# Reshaping a minibinder against a Flavobacteriales SRPBCC family protein

The surface covered by this binder was a largely helical, hydrophobic patch, rich in aromatic side chains, on an SRPBCC family protein from Flavobacteriales. The binder was a helical miniprotein of 63 residues.

Target sequence: MELTQSGTTTVVSYTTTIQATVAQLWEVITTPGILERCHPFCEKNEVLQWPGIGAKDTITYYNGVVLHRYFIKWEQGKGYELYIGRGRYAAAKVLWEIHPETKTTAKLAITIELFRTIALQRYPKVFRGLISTFYFTPNMQKYIQSVVKGFKYYLETGASVEKNQFGNNPLFSN

Starting binder: QKELTDEQKLALKMFYFVVEKKKKSGSSSSFDEKAYREYLKRFINGEVTIDEFFEYSEKVLNQ

Predicted structure:
Amino acid sequence: MELTQSGTTTVVSYTTTIQATVAQLWEVITTPGILERCHPFCEKNEVLQWPGIGAKDTITYYNGVVLHRYFIKWEQGKGYELYIGRGRYAAAKVLWEIHPETKTTAKLAITIELFRTIALQRYPKVFRGLISTFYFTPNMQKYIQSVVKGFKYYLETGASVEKNQFGNNPLFSN
Amino acid sequence: QKELTDEQKLALKMFYFVVEKKKKSGSSSSFDEKAYREYLKRFINGEVTIDEFFEYSEKVLNQ
């Protein structure tokens, strides 16, 4: 997966407080295969290489989309950064951050920097502006909210997140 | 009243975008707006997918 991106990006993010410690958040987000338990749109999370810089896994979404993740930063107790895509080029760069709050709570923030050319390449060029503004970007924002809520739910309850628990997403589920 | 899904909202915006483009380009003699509107209704009724609607809309625009 190569970083040869020029052109515009679109950024979506979501942050929430979780009733769990930094150590608990770190343990959960670094567990191999964890997306199957925490991610509301993940059908399968297959680990190829784990952990640390150079880690690789795949996420199979409920609508059949398969994306590959390649981790380029990995900071103990603070977070990690990865590229995600399906082909030679990444569709996005994703940053996961843990921010201490109290002794018993912490914040989880996930930021997705979408590489517009690759992320929208399946759509007809003439409609990409319209699709991006009114469909793709809003649903990417809903996506990241749902993912962070999934981790919050798992961390606070110990229960696995169910398919579409925080709403369906037409980009990733059915 | 039932709210439109995100896909339905997009399809409506695409429909009017294409109609406006065709009117401005002066290609109205080859453009069958009624047929396109019927296709939009088929999409809204679940008879075709959003991807099929994208392809149809592109074909209409390029006629």

The target presented V126, F127, L130, I131, F134, Y135 and N139 on helical segments, beside a loop carrying R122, Y123 and P124. Binder helix 1 lay along the helical part, helix 3 reached the loop, and both met target F127.

All structures and outcomes here were computed, and none was checked by experiment. Each design made a few swaps in the template, meaning the best binder so far, and was compared with it.

## Design 1: D51W/S57V

The predicted effect of D51W/S57V was sharply reduced target engagement. In helix 3, binder D51 had formed a salt bridge with target R122, and S57 had rested against target F127. The variant could not be placed reliably. Tryptophan cannot replace a charge pair, a plausible cost, though the branched valine may also have contributed.

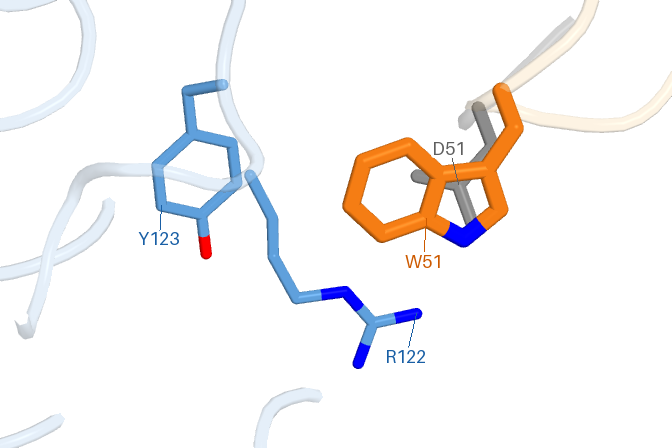
D51W beside target R122 and Y123, with the old side chain gray, the new one orange and target residues blue. Each close-up shows one of several predicted models, with close polar atoms joined by dashes; only those that persist from model to model count as bonds in the text.

## Design 2: E7I/L10I

Under E7I/L10I, modelled binding was far worse. Binder E7 had hydrogen-bonded to target Y135, while L10 had nestled among target L130, I131 and Y135. No dependable complex emerged. Isoleucine has no side-chain hydrogen-bonding group and branches close to the backbone, which may have fitted poorly in helix 1.

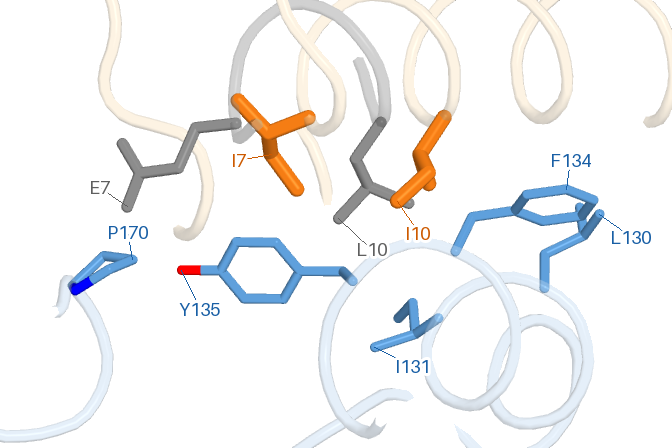
E7I and L10I near target L130, I131, F134 and Y135.

## Design 3: K13L/S57D

Variant K13L/S57D behaved in the prediction as a severely compromised binder. Binder K13 and S57 had touched target F134 and F127, respectively, and their replacements' contacts were uncertain. Burying aspartate against a phenyl ring would strip water from an unpaired charge, offering one possible explanation.

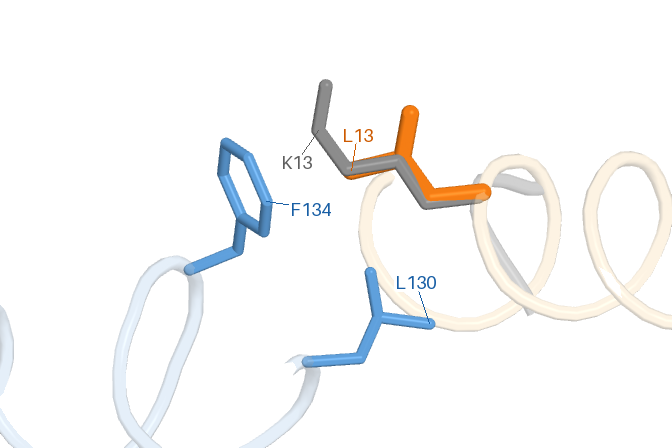
K13L near target L130 and F134, with the variant laid onto the template's pose.

## Design 4: D6Y/K13F/E58Y

D6Y/K13F/E58Y gave a much worse predicted binder. Binder D6 had touched target Y135, hydrogen-bonded to N139 and paired with K142, while binder K13 and E58 had met target F134 and P124. With no trustworthy placement, the cause stayed unclear, but adding rings opposite an aromatic surface did not ensure a fit.

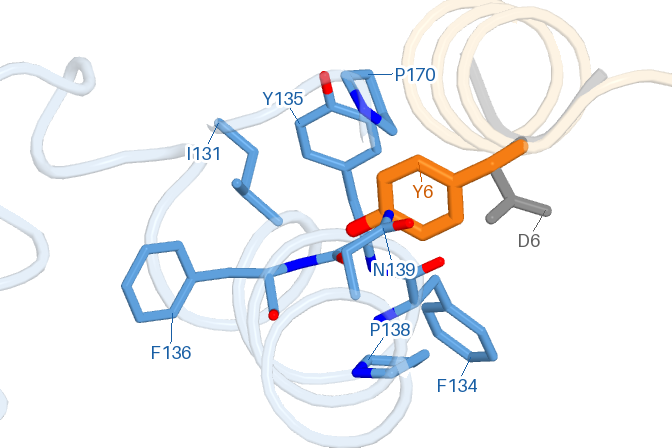
D6Y near target F134, Y135 and N139, with the variant superimposed on the template's pose.

## Design 5: K13E/L61F

The modelled interaction of the K13E/L61F variant roughly kept the template's strength. Binder E13 still lay against target F134 despite the reversed charge, suggesting that this contact used the side chain's carbon stem. Binder F61 kept target V126 but lost F127, while binder L10 gained F134 and F17 gained V126. The swaps were not retained.

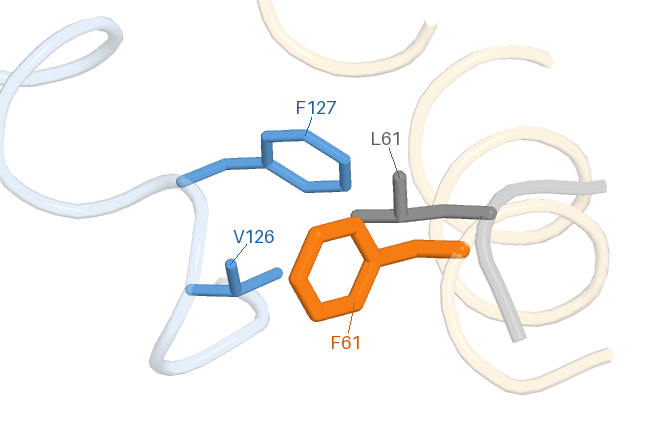
L61F beside target V126 and F127.

## Design 6: M14I/F54I

M14I/F54I improved predicted target engagement. In helix 1, I14 preserved methionine's contact with target F127. In helix 3, I54 held target Y123 and P124 but gave up I131, and binder F17 also reached V126. Compact hydrophobic side chains may have let the helices settle more snugly, although neither swap was tested alone. This design became the template.

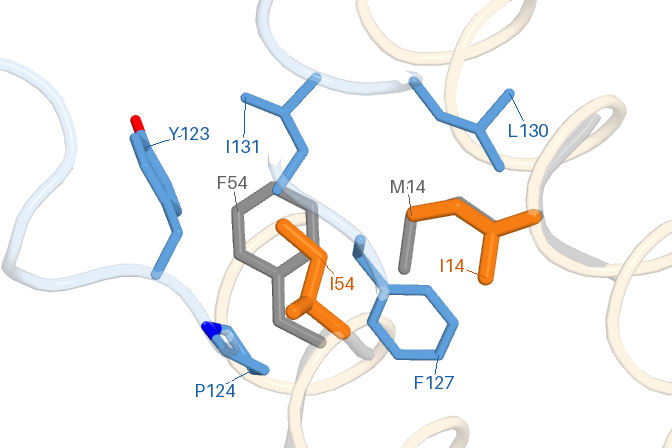
M14I and F54I among target Y123, P124, F127, L130 and I131.

## Design 7: D6P/F17L

Under D6P/F17L, computed binding was essentially unaffected. Binder position 6 traded its salt bridge with target K142 for contacts with P138 and N139, while L17 kept target F127 and L130 but lost V126. Binder K9 and I50 gained target F134 and Y135, respectively, and E7 lost its hydrogen bond. These changes may have cancelled out, and the template stayed.

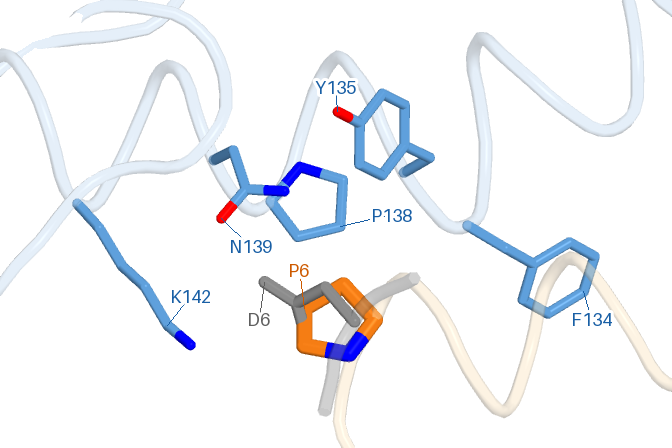
D6P near target P138, N139 and K142.

## Design 8: I14Y/F17L

Variant I14Y/F17L was modelled as a badly compromised binder, without a reliable position on the target. Binder I14 and F17 had both touched target F127. Since F17L had been tolerated alongside D6P, suspicion fell on the tyrosine, perhaps too bulky for position 14.

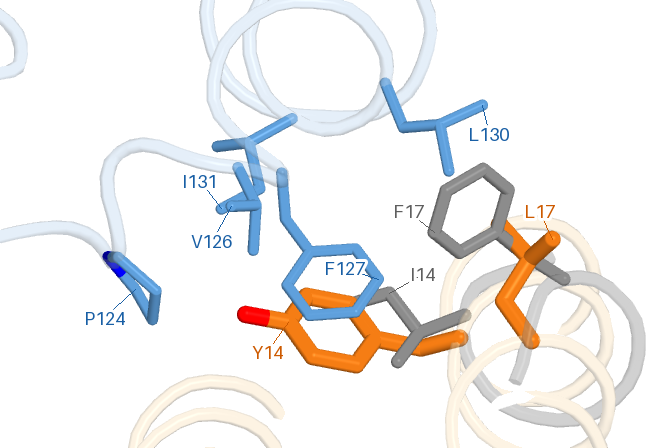
I14Y and F17L around target V126, F127 and L130.

## Design 9: L10D/I14L/F17H

L10D/I14L/F17H produced a far worse binder in the prediction. Together, these helix 1 positions had covered target V126, F127, L130, I131 and Y135, and the new arrangement was unresolved. Leucine was a conservative change, but charged aspartate and polar histidine probably suited this oily surface poorly.

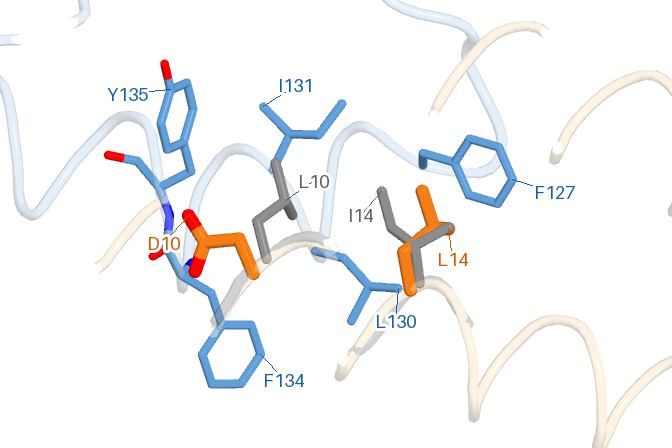
L10D and I14L near target F127, L130, I131 and Y135, with the variant laid onto the template's pose.

## Design 10: D6S/I50L

The predicted interaction of the D6S/I50L variant gained strength over the template. Binder D6 had paired with target K142, whereas S6 touched Y135 and hydrogen-bonded to N139. In helix 3, L50 settled against target Y135, which isoleucine had only grazed. Holding that ring from both helices may have outweighed the lost salt bridge. Both swaps entered the template.

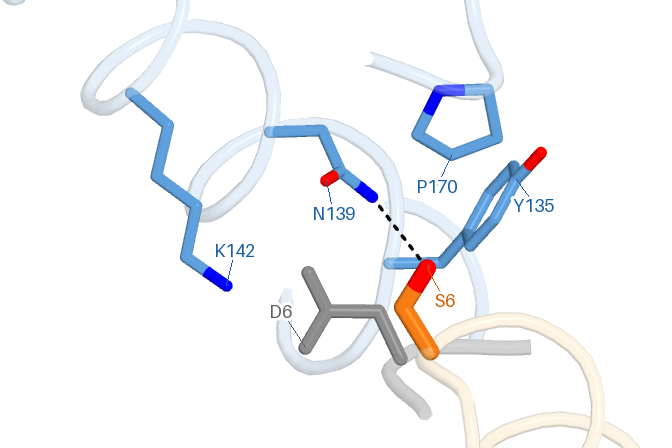
D6S beside target Y135, N139 and K142.

## Design 11: L10S/I14T/I54V

L10S/I14T/I54V greatly reduced modelled engagement. Binder S10 exchanged leucine's hydrophobic contacts for a hydrogen bond to the backbone of target Y135. Binder T14 still met F127, but V54 lost Y123, and E7 lost its hydrogen bond. Shrinking these side chains together probably removed too much nonpolar surface.

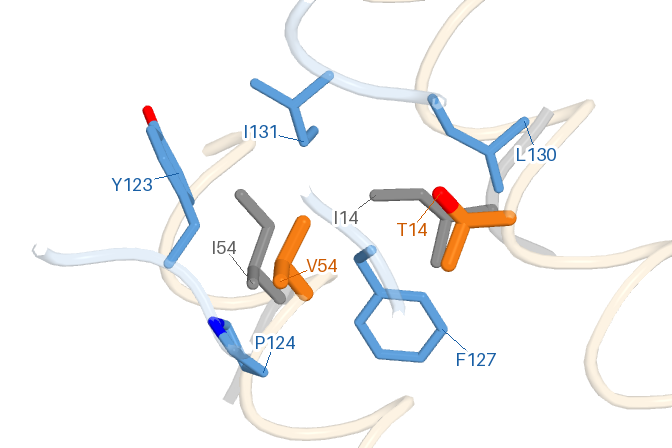
I14T and I54V near target Y123, P124 and F127.

## Design 12: L10Y/E58S

Under L10Y/E58S, binding was predicted to be much worse, and the binder's placement was doubtful. Tyrosine may have crowded the space that binder L10 had occupied among target L130, I131 and Y135. Serine may also have been too short to preserve binder E58's contact with target P124.

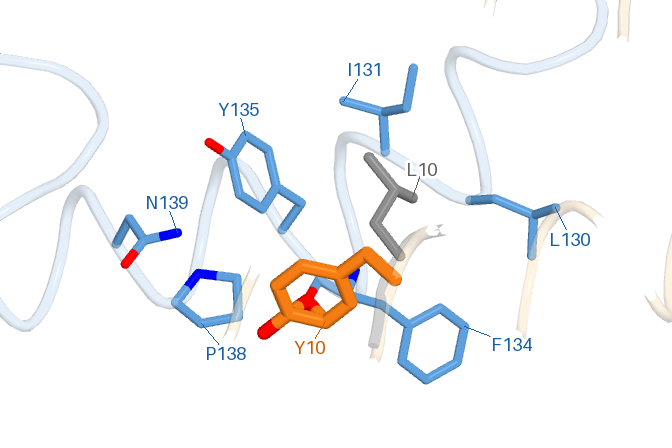
L10Y among target L130, I131, F134 and Y135.

## Design 13: L10T/I14T

Variant L10T/I14T behaved as a weaker binder in the computation. Binder T10 kept target I131 and Y135 and bonded to the latter's backbone, but lost L130, while T14 stayed on F127. Binder E7 lost its hydrogen bond, and I54 exchanged target Y123 for I131. The new bond apparently did not repay the cost of putting hydroxyls against a hydrophobic patch.

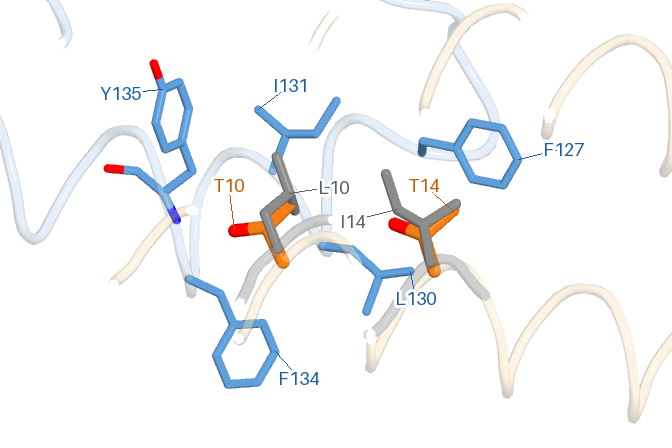
L10T and I14T facing target F127, L130, I131 and Y135.

## Design 14: K13T/V18R/E58L

K13T/V18R/E58L yielded a far poorer predicted binder. Binder K13, V18 and E58 had contacted target F134, F127 and P124, respectively. No credible arrangement showed what replaced those contacts, though a long, charged arginine could have been hard to accommodate beside F127.

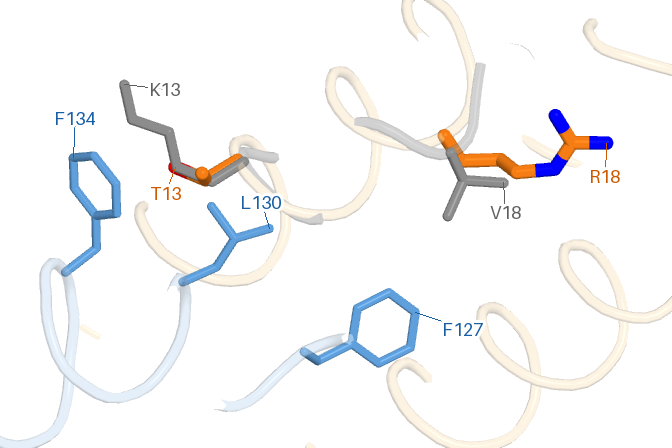
K13T and V18R near target F127, L130 and F134.

## Design 15: S6E/E58Q

The computed interaction of the S6E/E58Q variant lost strength against the template. Binder E6 gave up serine's hydrogen bond to target N139 and only brushed F134, Y135 and K142. Binder Q58 maintained the contact with target P124, so position 6 seemed the likelier cause.

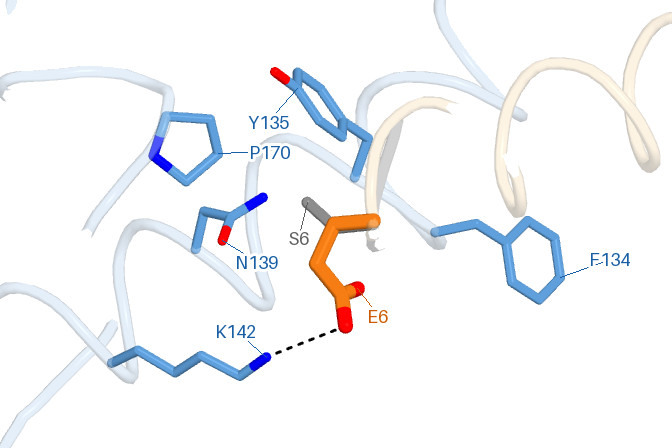
S6E near target F134, Y135, N139 and K142.

## Design 16: L10M/S57N

The effect of L10M/S57N was a steep fall in predicted engagement. Binder M10 retained target I131 and Y135 but lost L130, while N57 touched target F127 as serine had. Such modest contact changes did not explain so large a drop.

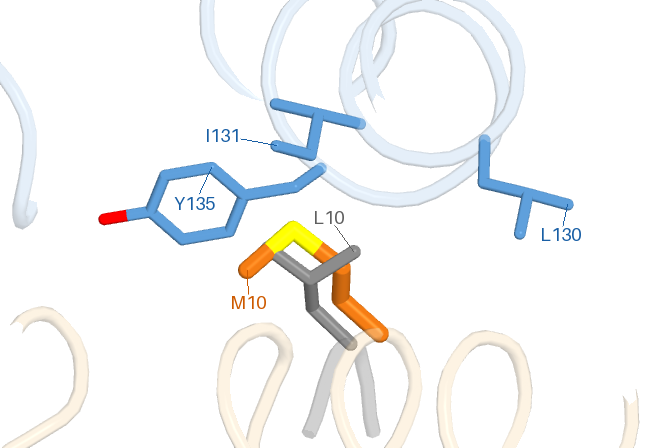
L10M beside target L130, I131 and Y135.

## Design 17: E7A/L10A/K13H

Under E7A/L10A/K13H, modelled binding was better. Binder A7 stayed against target Y135 without glutamate's hydrogen bond, and A10 only skimmed the surface where leucine had packed. Neighbours filled in: binder H13 kept target F134 and added L130, I14 gained L130 and I131, and K9 reached F134.

Alanine is small, nonpolar and favorable in helices, so it may have let helix 1 sit closer without burying a hydroxyl. No swap could be credited alone, and all three joined the template.

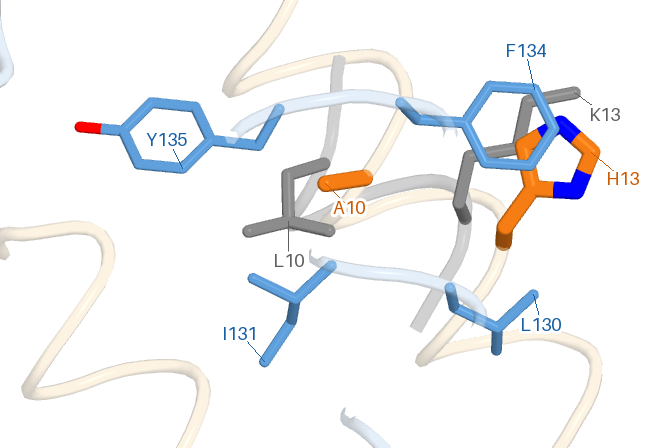
L10A and K13H facing target L130, I131, F134 and Y135.

## Design 18: A10S/L50V/E58F

Variant A10S/L50V/E58F was predicted to be a heavily compromised binder. Binder S10 hydrogen-bonded to target N139 and the F134 backbone, V50 kept Y135, and F58 spread from P124 onto Y123 and F127. However, the binder shifted, pulling its S6 and A7 off target Y135 and its K9 off F134. The added contacts seemingly came at the expense of a better overall fit.

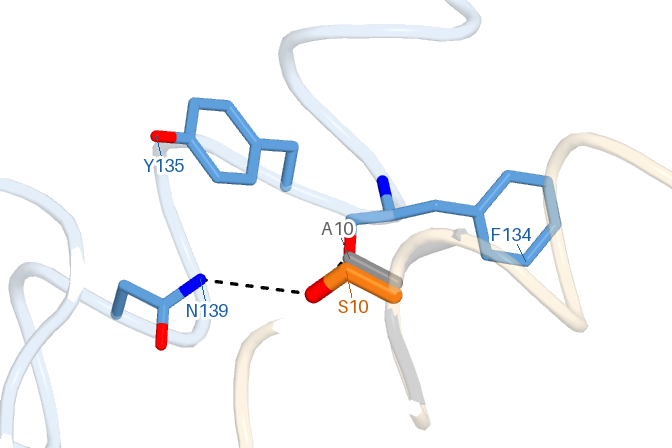
A10S near target F134, Y135 and N139, with the template laid onto the new pose.

## The best design and what this target wants

Design 17 was the best overall, with a confidently modelled interface and far better predicted binding than the start. It carried M14I/F54I, D6S/I50L and E7A/L10A/K13H.

Final binder: QKELTSAQKAALHIFYFVVEKKKKSGSSSSFDEKAYREYLKRFINGEVTLDEFIEYSEKVLNQ

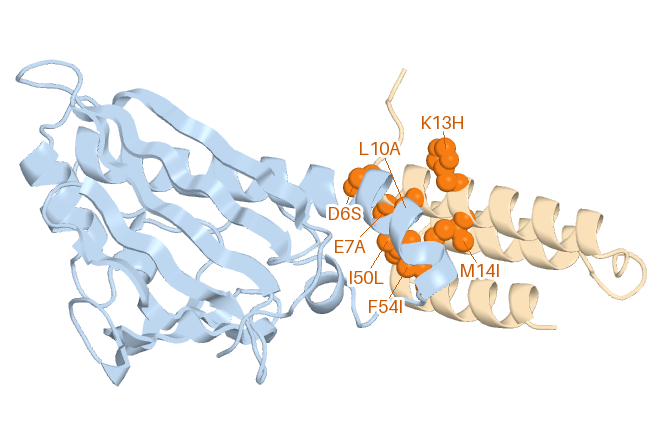
The whole final complex, with the target pale blue, the binder pale orange and side chains that differ from the start as orange spheres.

The predictions favored a mostly hydrophobic collar around target F127, formed by binder I14, F17, V18 and L61 with a small S57. Alongside it, compact I54 covered target Y123, P124 and I131, E58 met P124, and acidic D51 paired with R122. Around target Y135, the preferred combination was leucine at binder position 50, alanines at 7 and 10, and a serine at 6 that bonded to N139. Binder K9 and H13 covered target F134.

The predictions disfavored designs with polar or charged side chains at binder positions 10 and 14, aromatic rings at 6, 10, 14 or 58, or replacements for V18, D51 or S57. Because swaps always came in groups, these preferences were inferences about combinations. Overall, the predictions rewarded a close nonpolar fit more than extra bulk or additional hydrogen bonds.